Reading an antibody interface against a soapwort S-protein homolog

Our starting design is an antibody Fv that sits against a few strands and the neighboring loops of an S-protein homolog from Saponaria officinalis. Every structure here is computed, and so is every effect on binding; nothing has been measured.

The target: MNSYKKINAFILTLFLLSNVFITSSCSSSIQDNNDVSKVVPNLHFCYSLMPNTLIHIANYLNQGAALTVHCKSKDDDLGTQILDFGRYFEFRFKPNFWGTTLFYCDFSWSGGKQHIDIYKYKRDLHRCCDNCVWNVDNMGMHGINKFTIKSDVEFTWNTTI

The starting design: VH: QVQLVQSGAEVKKPGSSVKVSCKASGGTFEKYYISWVRQAPGQGLEWMGGIIPSAHFINYAQKFQGRVTITADESTSTAYMELSSLRSEDTAVYYCARDLLWWIFDDGDAIWGQGTMVTVSS VL: DIQMTQSPSTLSASVGDRVTITCRASQSISDKLAWYQQKPGKAPKLLIYKADKLESGVPSRFSGSGSGTEFTLTISSLQPDDFATYYCQQYDFIPYTFGGGTKVEIK

Co-folded model of the target and the binder:
Amino acid sequence: MNSYKKINAFILTLFLLSNVFITSSCSSSIQDNNDVSKVVPNLHFCYSLMPNTLIHIANYLNQGAALTVHCKSKDDDLGTQILDFGRYFEFRFKPNFWGTTLFYCDFSWSGGKQHIDIYKYKRDLHRCCDNCVWNVDNMGMHGINKFTIKSDVEFTWNTTI
Amino acid sequence: QVQLVQSGAEVKKPGSSVKVSCKASGGTFEKYYISWVRQAPGQGLEWMGGIIPSAHFINYAQKFQGRVTITADESTSTAYMELSSLRSEDTAVYYCARDLLWWIFDDGDAIWGQGTMVTVSS
Amino acid sequence: DIQMTQSPSTLSASVGDRVTITCRASQSISDKLAWYQQKPGKAPKLLIYKADKLESGVPSRFSGSGSGTEFTLTISSLQPDDFATYYCQQYDFIPYTFGGGTKVEIK
Repeated sequence: MNSYKKINAFILTLFLLSNVFITSSCSSSIQDNNDVSKVVPNLHFCYSLMPNTLIHIANYLNQGAALTVHCKSKDDDLGTQILDFGRYFEFRFKPNFWGTTLFYCDFSWSGGKQHIDIYKYKRDLHRCCDNCVWNVDNMGMHGINKFTIKSDVEFTWNTTI
Repeated sequence: QVQLVQSGAEVKKPGSSVKVSCKASGGTFEKYYISWVRQAPGQGLEWMGGIIPSAHFINYAQKFQGRVTITADESTSTAYMELSSLRSEDTAVYYCARDLLWWIFDDGDAIWGQGTMVTVSS
Repeated sequence: DIQMTQSPSTLSASVGDRVTITCRASQSISDKLAWYQQKPGKAPKLLIYKADKLESGVPSRFSGSGSGTEFTLTISSLQPDDFATYYCQQYDFIPYTFGGGTKVEIK
């Protein structure tokens, strides 16, 4: 745990001390185009490549609907959670060194069900960093970007019986 | 009826820190986005950052990155903003504001604290 | 950062006048714009959210319009209580940013 943090901080420090890497990833994109509207890629980066990561899943389904959530990884089964309106389920982990950490969840309620990847390292590291918030409503599952505070990953319900 | 009540006015010396509190009463606190906004005398409004307490979901305006720390205590329904290395231009009224489920419903039910005057002078 | 340009900075008007305040964003913010009223020594009060939605308890003489980059606050018939400073705010992207304000004064 501590050596992971030291290594990550050291790698991040090397990138900051190397002006070429920092300038290439951020400043040159904006300066080269001279037009902020052309900077489509996410310019936000997590402070660490292996942050202590919190997944937060909240139930905002319409009145009276309970949400059933069952999350797993390759090595962990987090058990079945039943969430009343406004309740949440959360768990913490540290992404693996290889950048392949994956958690997936089965969601169900009276109006539908769905299986989603709640966390994928390549998708989520620089999108939600160390706090990946998911809001669940009648329209689906909405992943919140930490840097824009907008939903940027969305899944809809499967309503087949 | 939900209210946000802030700590009292403070007079600080340059180089010191100030910690302003924002207590929610009459409703739930921890699942809402709580913003901090300041207003220098005779000036406009400037967003500093915010927090969703239950998710530890914290954001800072880049201008204040490294000087501002936003925290919350769910057991007391209180948010905090601490600004360090104070300068005379940090003299302002500091507000907290709560928004109900802002990113899902966007229903505009913003509730503001009364403001906290922070004066930085030698 | 999204710059919010508000005009006019000061506006002199009489009771009963129709008042229009304009706000421009440096990039599209879709409909994520709020209008606030502020009186001296008081916290801002939300008037309009989502560009055109009237906040509960706000008089119907206030209205908002616009989307994308151009937005307007209108007071259809100015009342004595409406002499204040008005701010627009975008809340589409952090940092949230405010217009410079419009002070509405008695003519």

HC and LC mark the antibody's heavy and light chains, numbered sequentially along each chain rather than by an antibody scheme. In CDR-H2, HC S54 and A55 rest on target Y88 and H56, respectively, and the backbone at HC A55 and H56 hydrogen-bonds to target N131. HC F57 and N59 reach the target loop that runs from N145 to K150. HC Y33 meets that loop too, as do LC D92, F93 and I94 in CDR-L3. From CDR-H3, HC W103 and I104 lean on target Y60. We compare each variant with the parent sequence, meaning the best design so far.

We begin with HC Y33S/F105Y. HC Y33, in CDR-H1, lies against target I149, while HC F105, in CDR-H3, has no lasting contact. As a result of the pair, predicted affinity falls sharply. No reliable bound arrangement emerges, so there are no new contacts to read. Serine plausibly leaves I149 without an aromatic cover, but we cannot separate that from the hydroxyl added at position 105.

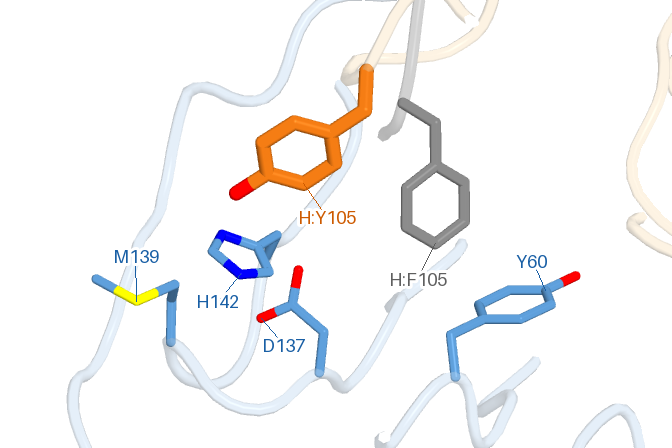
HC F105Y, laid onto the parent's pose near target Y60, D137, M139 and H142, with the old side chain in gray, the new one in orange and target residues in blue. Only one of the repeated predictions is pictured each time, with dashes for its possible hydrogen bonds; the text follows the consensus of the predictions, so the two can differ.

Next is HC N59V. This CDR-H2 asparagine hydrogen-bonds to the backbone of target K146 and touches I149. The variant is predicted to underperform the parent sequence by a wide margin, and it cannot be placed on the target with confidence. Valine could offer I149 a greasy surface, but its side chain cannot hydrogen-bond, which suggests that the link to the target backbone matters.

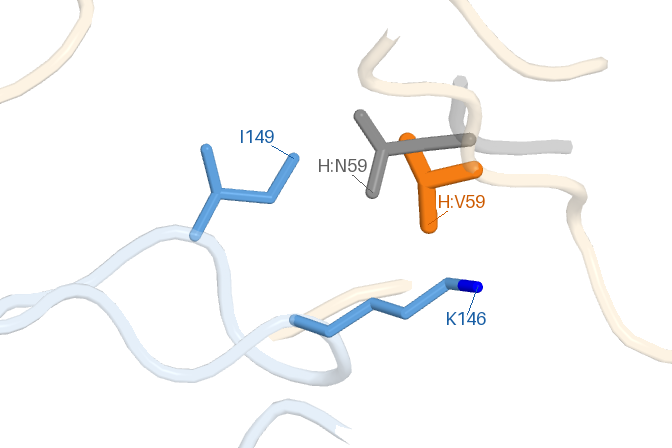
HC N59V beside target K146 and I149.

Now take HC A55H, where the alanine sits against target H56 and bonds through its backbone to target N131. Predicted affinity is much lower than the parent's, and the complex is left uncertain. An imidazole is far larger and more polar than a methyl group, so it may not fit where the loop approaches the target strands so closely.

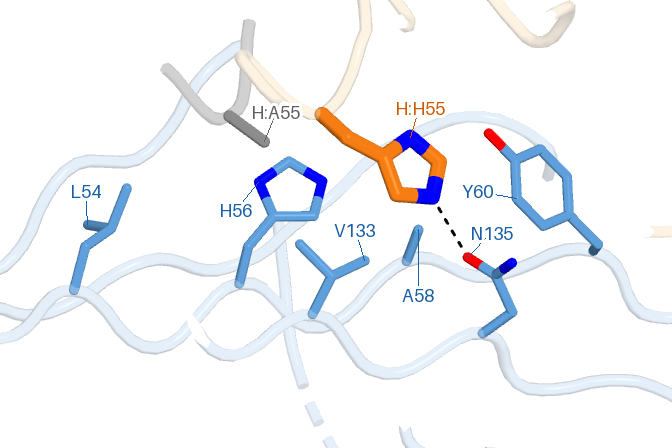
HC A55H with target residues including L54, H56 and V133.

HC A55D puts a shorter, negatively charged side chain on that same alanine next to target H56. This variant shows far poorer predicted binding, with no dependable pose. A carboxylate is costly to strip of water, and the nearby target L54 and V133 would probably offer it little in return.

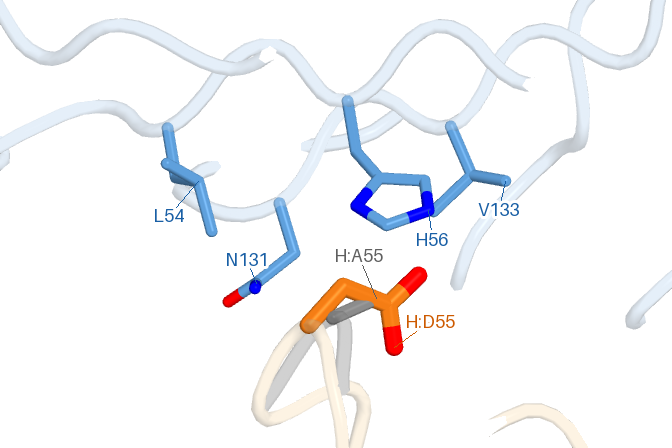
HC A55D, laid onto the parent's pose, with target L54, H56, N131 and V133.

Two positions along comes HC F57D. The phenylalanine nestles among target V133, I144, K146 and I149. With aspartate there, modelled binding weakens severely and no convincing complex forms. One might expect an acid to pair with K146, but this patch is mostly hydrocarbon, lysine's stem included, and trading a ring for a charge likely forfeits that packing.

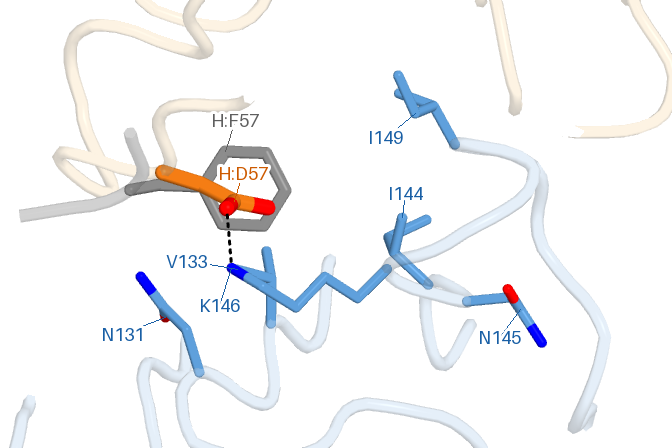
HC F57D among target V133, I144, K146 and I149.

HC Y33F/L101P removes the hydroxyl from the tyrosine that touches target I149, and puts proline at a CDR-H3 position with no persistent contact. As a result, predicted affinity drops steeply, and the pose is unresolved. Phenylalanine keeps the ring, so either the hydroxyl matters or proline distorts CDR-H3, or both. This pair cannot tell us which.

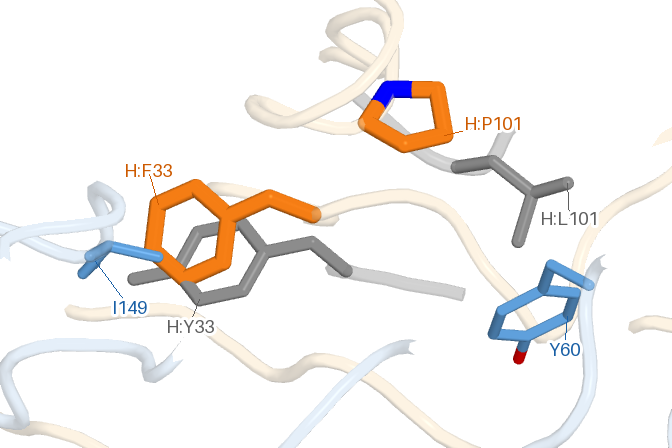
HC Y33F/L101P with target Y60 and I149.

In HC S54Y, the small CDR-H2 residue resting on target Y88 becomes a large aromatic one. The prediction puts this variant far behind the parent sequence, without a trustworthy placement. Perhaps the phenol, with its projecting hydroxyl, finds no comfortable position on these strands, though we have no contacts to confirm it.

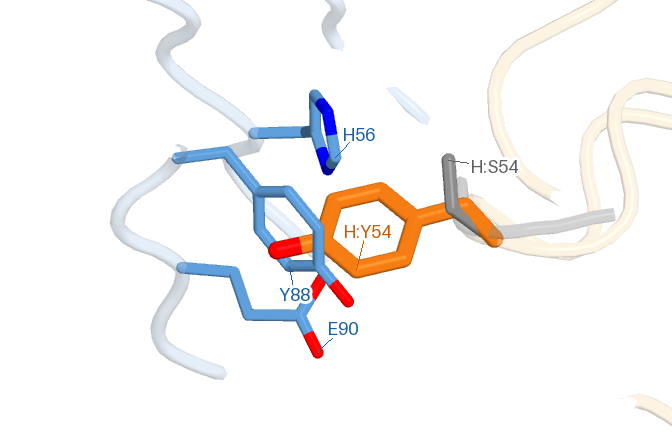
HC S54Y, laid onto the parent's pose, near target H56, Y88 and E90.

HC L101V shortens the CDR-H3 leucine that has no regular partner on the target. Predicted affinity is similar to the parent's, and the parent stays. The valine also remains clear of the target, as we might expect for a mild hydrophobic exchange outside the contact surface.

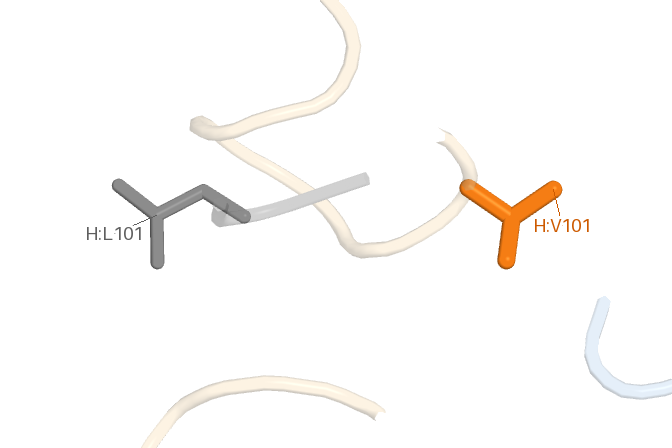
HC L101V, with the earlier binder laid onto the new pose and no target residue near enough to draw.

The next variant spans both chains, combining HC Y33I with LC D92N. The tyrosine covers target I149, and the aspartate lies against target K150 and forms a salt bridge with it. This variant shows much poorer predicted binding, and its position on the target is undetermined. Losing the ring or the charge could be responsible. All three variants that replace HC Y33 fare badly, which is suggestive, but each carries a second substitution.

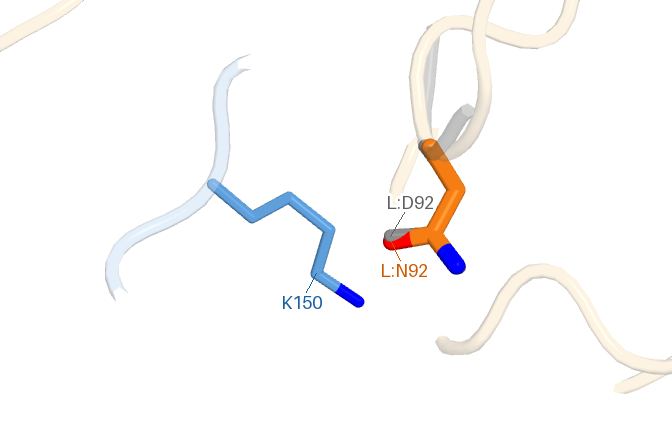
LC D92N, laid onto the parent's pose, beside target K150.

Now consider HC F105H with LC Y96T. The phenylalanine has no stable contact, and the CDR-L3 tyrosine only grazes target I149. With this pair, predicted binding holds about steady, so we keep the parent. Neither new residue engages the target consistently. HC K31 gains a contact with target Y60, while LC F93 loses target K150 and LC I94 loses target F147. Apparently neither original ring is essential in this pose.

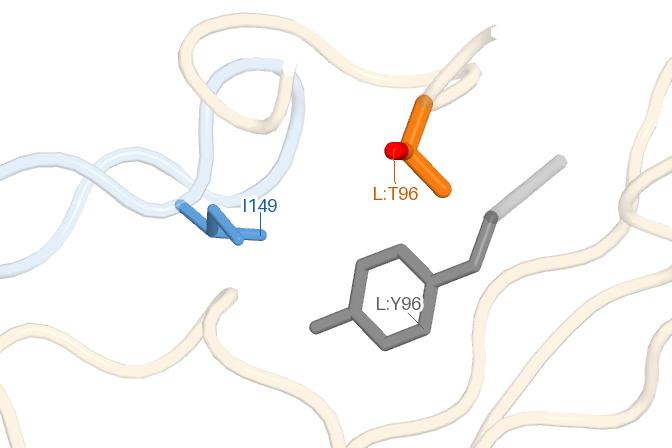
LC Y96T near target I149.

HC A55S adds just a hydroxyl to the alanine facing target H56 and N131. As a result, predicted affinity decreases greatly, and again there is no credible pose. Serine can make the same backbone hydrogen bond, so the side chain is the likely cause. Histidine, aspartate and serine are all larger and more polar than alanine, which points to a tight, nonpolar spot.

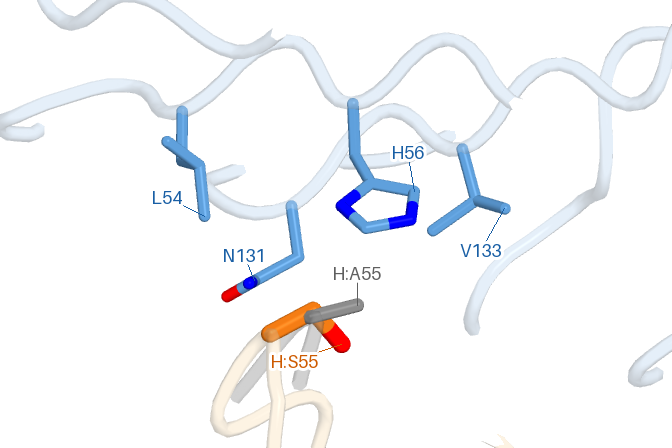
HC A55S, laid onto the parent's pose, with target L54, H56, N131 and V133.

We return to the serine on target Y88 with HC S54F, joined by LC Q27V at a CDR-L1 position that makes no sustained contact. This variant is predicted to roughly match the parent sequence and is not carried forward. The antibody shifts, and HC F54 settles on target H56 and V133, while LC V27 stays uninvolved. HC F57 picks up target N131, and LC D92 gains a backbone hydrogen bond with target K150. In exchange, HC A55 leaves target H56, HC H56 loses its bond to N131, and LC I94 leaves target F147.

So a ring can be accommodated at position 54, with gains and losses that seem to cancel. Tyrosine's trouble may lie in its hydroxyl, although the LC substitution clouds that comparison.

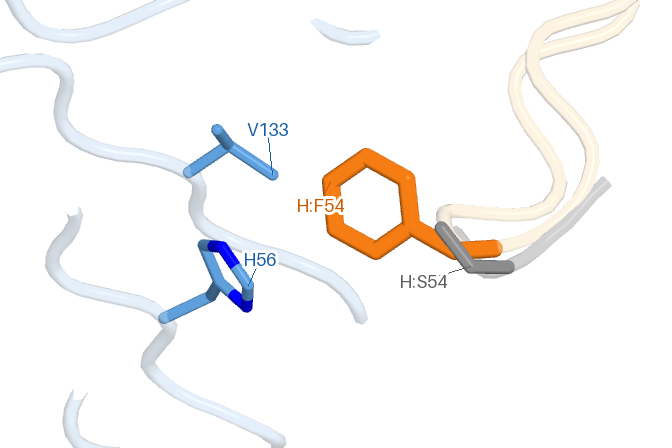
HC S54F with target H56 and V133, the earlier binder laid onto the new pose.

HC E30S replaces a CDR-H1 glutamate that has no consistent contact with the target. Predicted affinity is higher, and this variant becomes the parent sequence. The serine makes no steady contact either, but the pose moves and HC F105 now meets target Y60. Removing a charge may let the loops settle differently; the contacts at position 30 do not explain the gain.

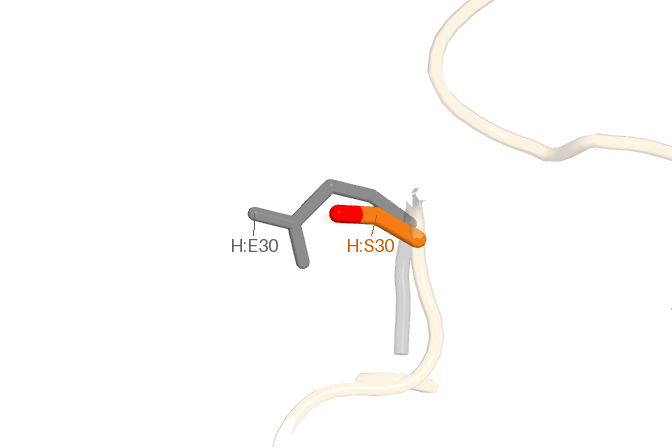
HC E30S, with the earlier binder laid onto the new pose and no target residue within drawing range.

On this new parent we try HC F57Y, adding a hydroxyl to the ring that sits among target V133, I144, K146 and I149. The variant shows far poorer predicted binding and no well-defined complex. Taken with the aspartate result, this suggests that the patch wants a nonpolar side chain and has little tolerance for polar oxygen, even on a ring.

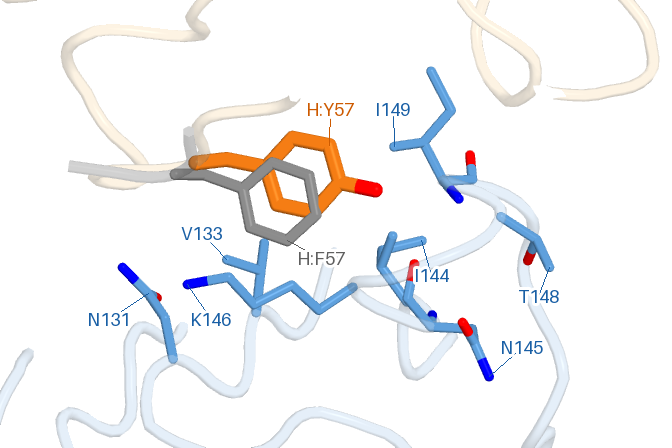
HC F57Y with target residues including V133, I144, K146 and I149.

HC W102S/W103G takes two bulky rings out of CDR-H3. In the current parent, HC W102 only brushes target N135 and I144, and HC W103 only brushes target I149. With both replaced, predicted binding improves, and we carry the pair forward. The pose shifts again, bringing HC S102 against target I149 and HC G103 into slight contact with I149 and K150. LC K32 and Y91 now reach target K150, and LC F93 reaches target F147. HC F105 loses target Y60, and the salt bridge from LC D92 to K150 disappears.

The tryptophans may have been taking up room while contributing little, keeping the light chain from the target loop. Neither substitution can be credited alone.

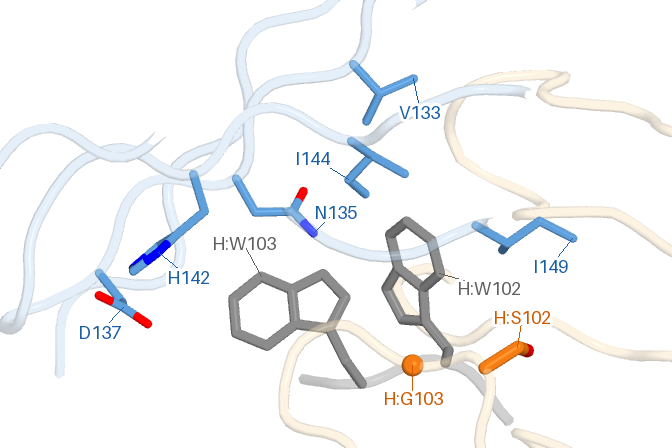
HC W102S/W103G with target residues including N135, I144 and I149.

That brings us to LC K32Y, in CDR-L1, where the lysine now lies against target K150. As a result of this substitution, predicted affinity increases, and the variant becomes the parent sequence. The tyrosine keeps the contact with K150. It probably relieves repulsion between two positive charges, while giving the target lysine an aromatic face to lie along.

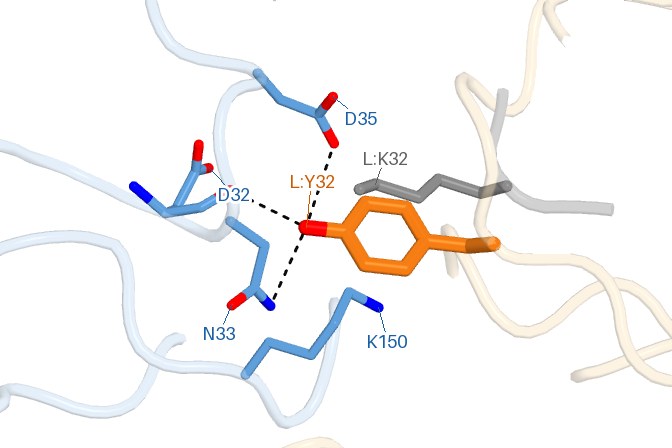
LC K32Y with target K150, D32, N33 and D35.

The best design overall therefore carries HC E30S/W102S/W103G and LC K32Y. It is predicted to bind far better than the starting design, and its interface is modelled with confidence.

The final design: VH: QVQLVQSGAEVKKPGSSVKVSCKASGGTFSKYYISWVRQAPGQGLEWMGGIIPSAHFINYAQKFQGRVTITADESTSTAYMELSSLRSEDTAVYYCARDLLSGIFDDGDAIWGQGTMVTVSS VL: DIQMTQSPSTLSASVGDRVTITCRASQSISDYLAWYQQKPGKAPKLLIYKADKLESGVPSRFSGSGSGTEFTLTISSLQPDDFATYYCQQYDFIPYTFGGGTKVEIK

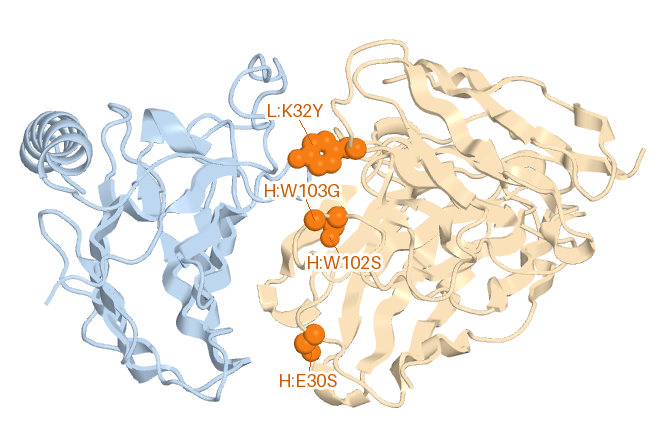
The whole final complex, with the target in pale blue, the binder in pale orange and the side chains that differ from the start as orange spheres.

So what does this target want? The predictions favor a binder that grips its I144 to K150 stretch from both chains. Target I149 is surrounded by HC Y33, F57, N59, S102 and I104, together with LC I94 and Y96. Target K146, F147, T148 and K150 take part in backbone hydrogen bonds with HC I58 and N59 and with LC Y91, D92, I94 and Y96. Beside them, CDR-H2 holds target N131 and V133, LC F93 extends to target N42 and H44, and HC K31 and F105 cover target Y60.

For side chains, the predictions favor alanine at HC 55, a nonpolar phenylalanine ring at HC 57 and a hydrogen-bonding asparagine at HC 59. Tyrosine is the cautious choice at HC 33, though it is never tested alone. They also favor serine over glutamate at HC 30, small residues at HC 102 and 103 taken together, and a neutral aromatic at LC 32, facing target K150. They argue against added polarity at HC 55 or 57, even a single hydroxyl, and against tyrosine at HC 54, proline-for-leucine at HC 101 in combination with HC Y33F, and a positive charge pressed against target K150.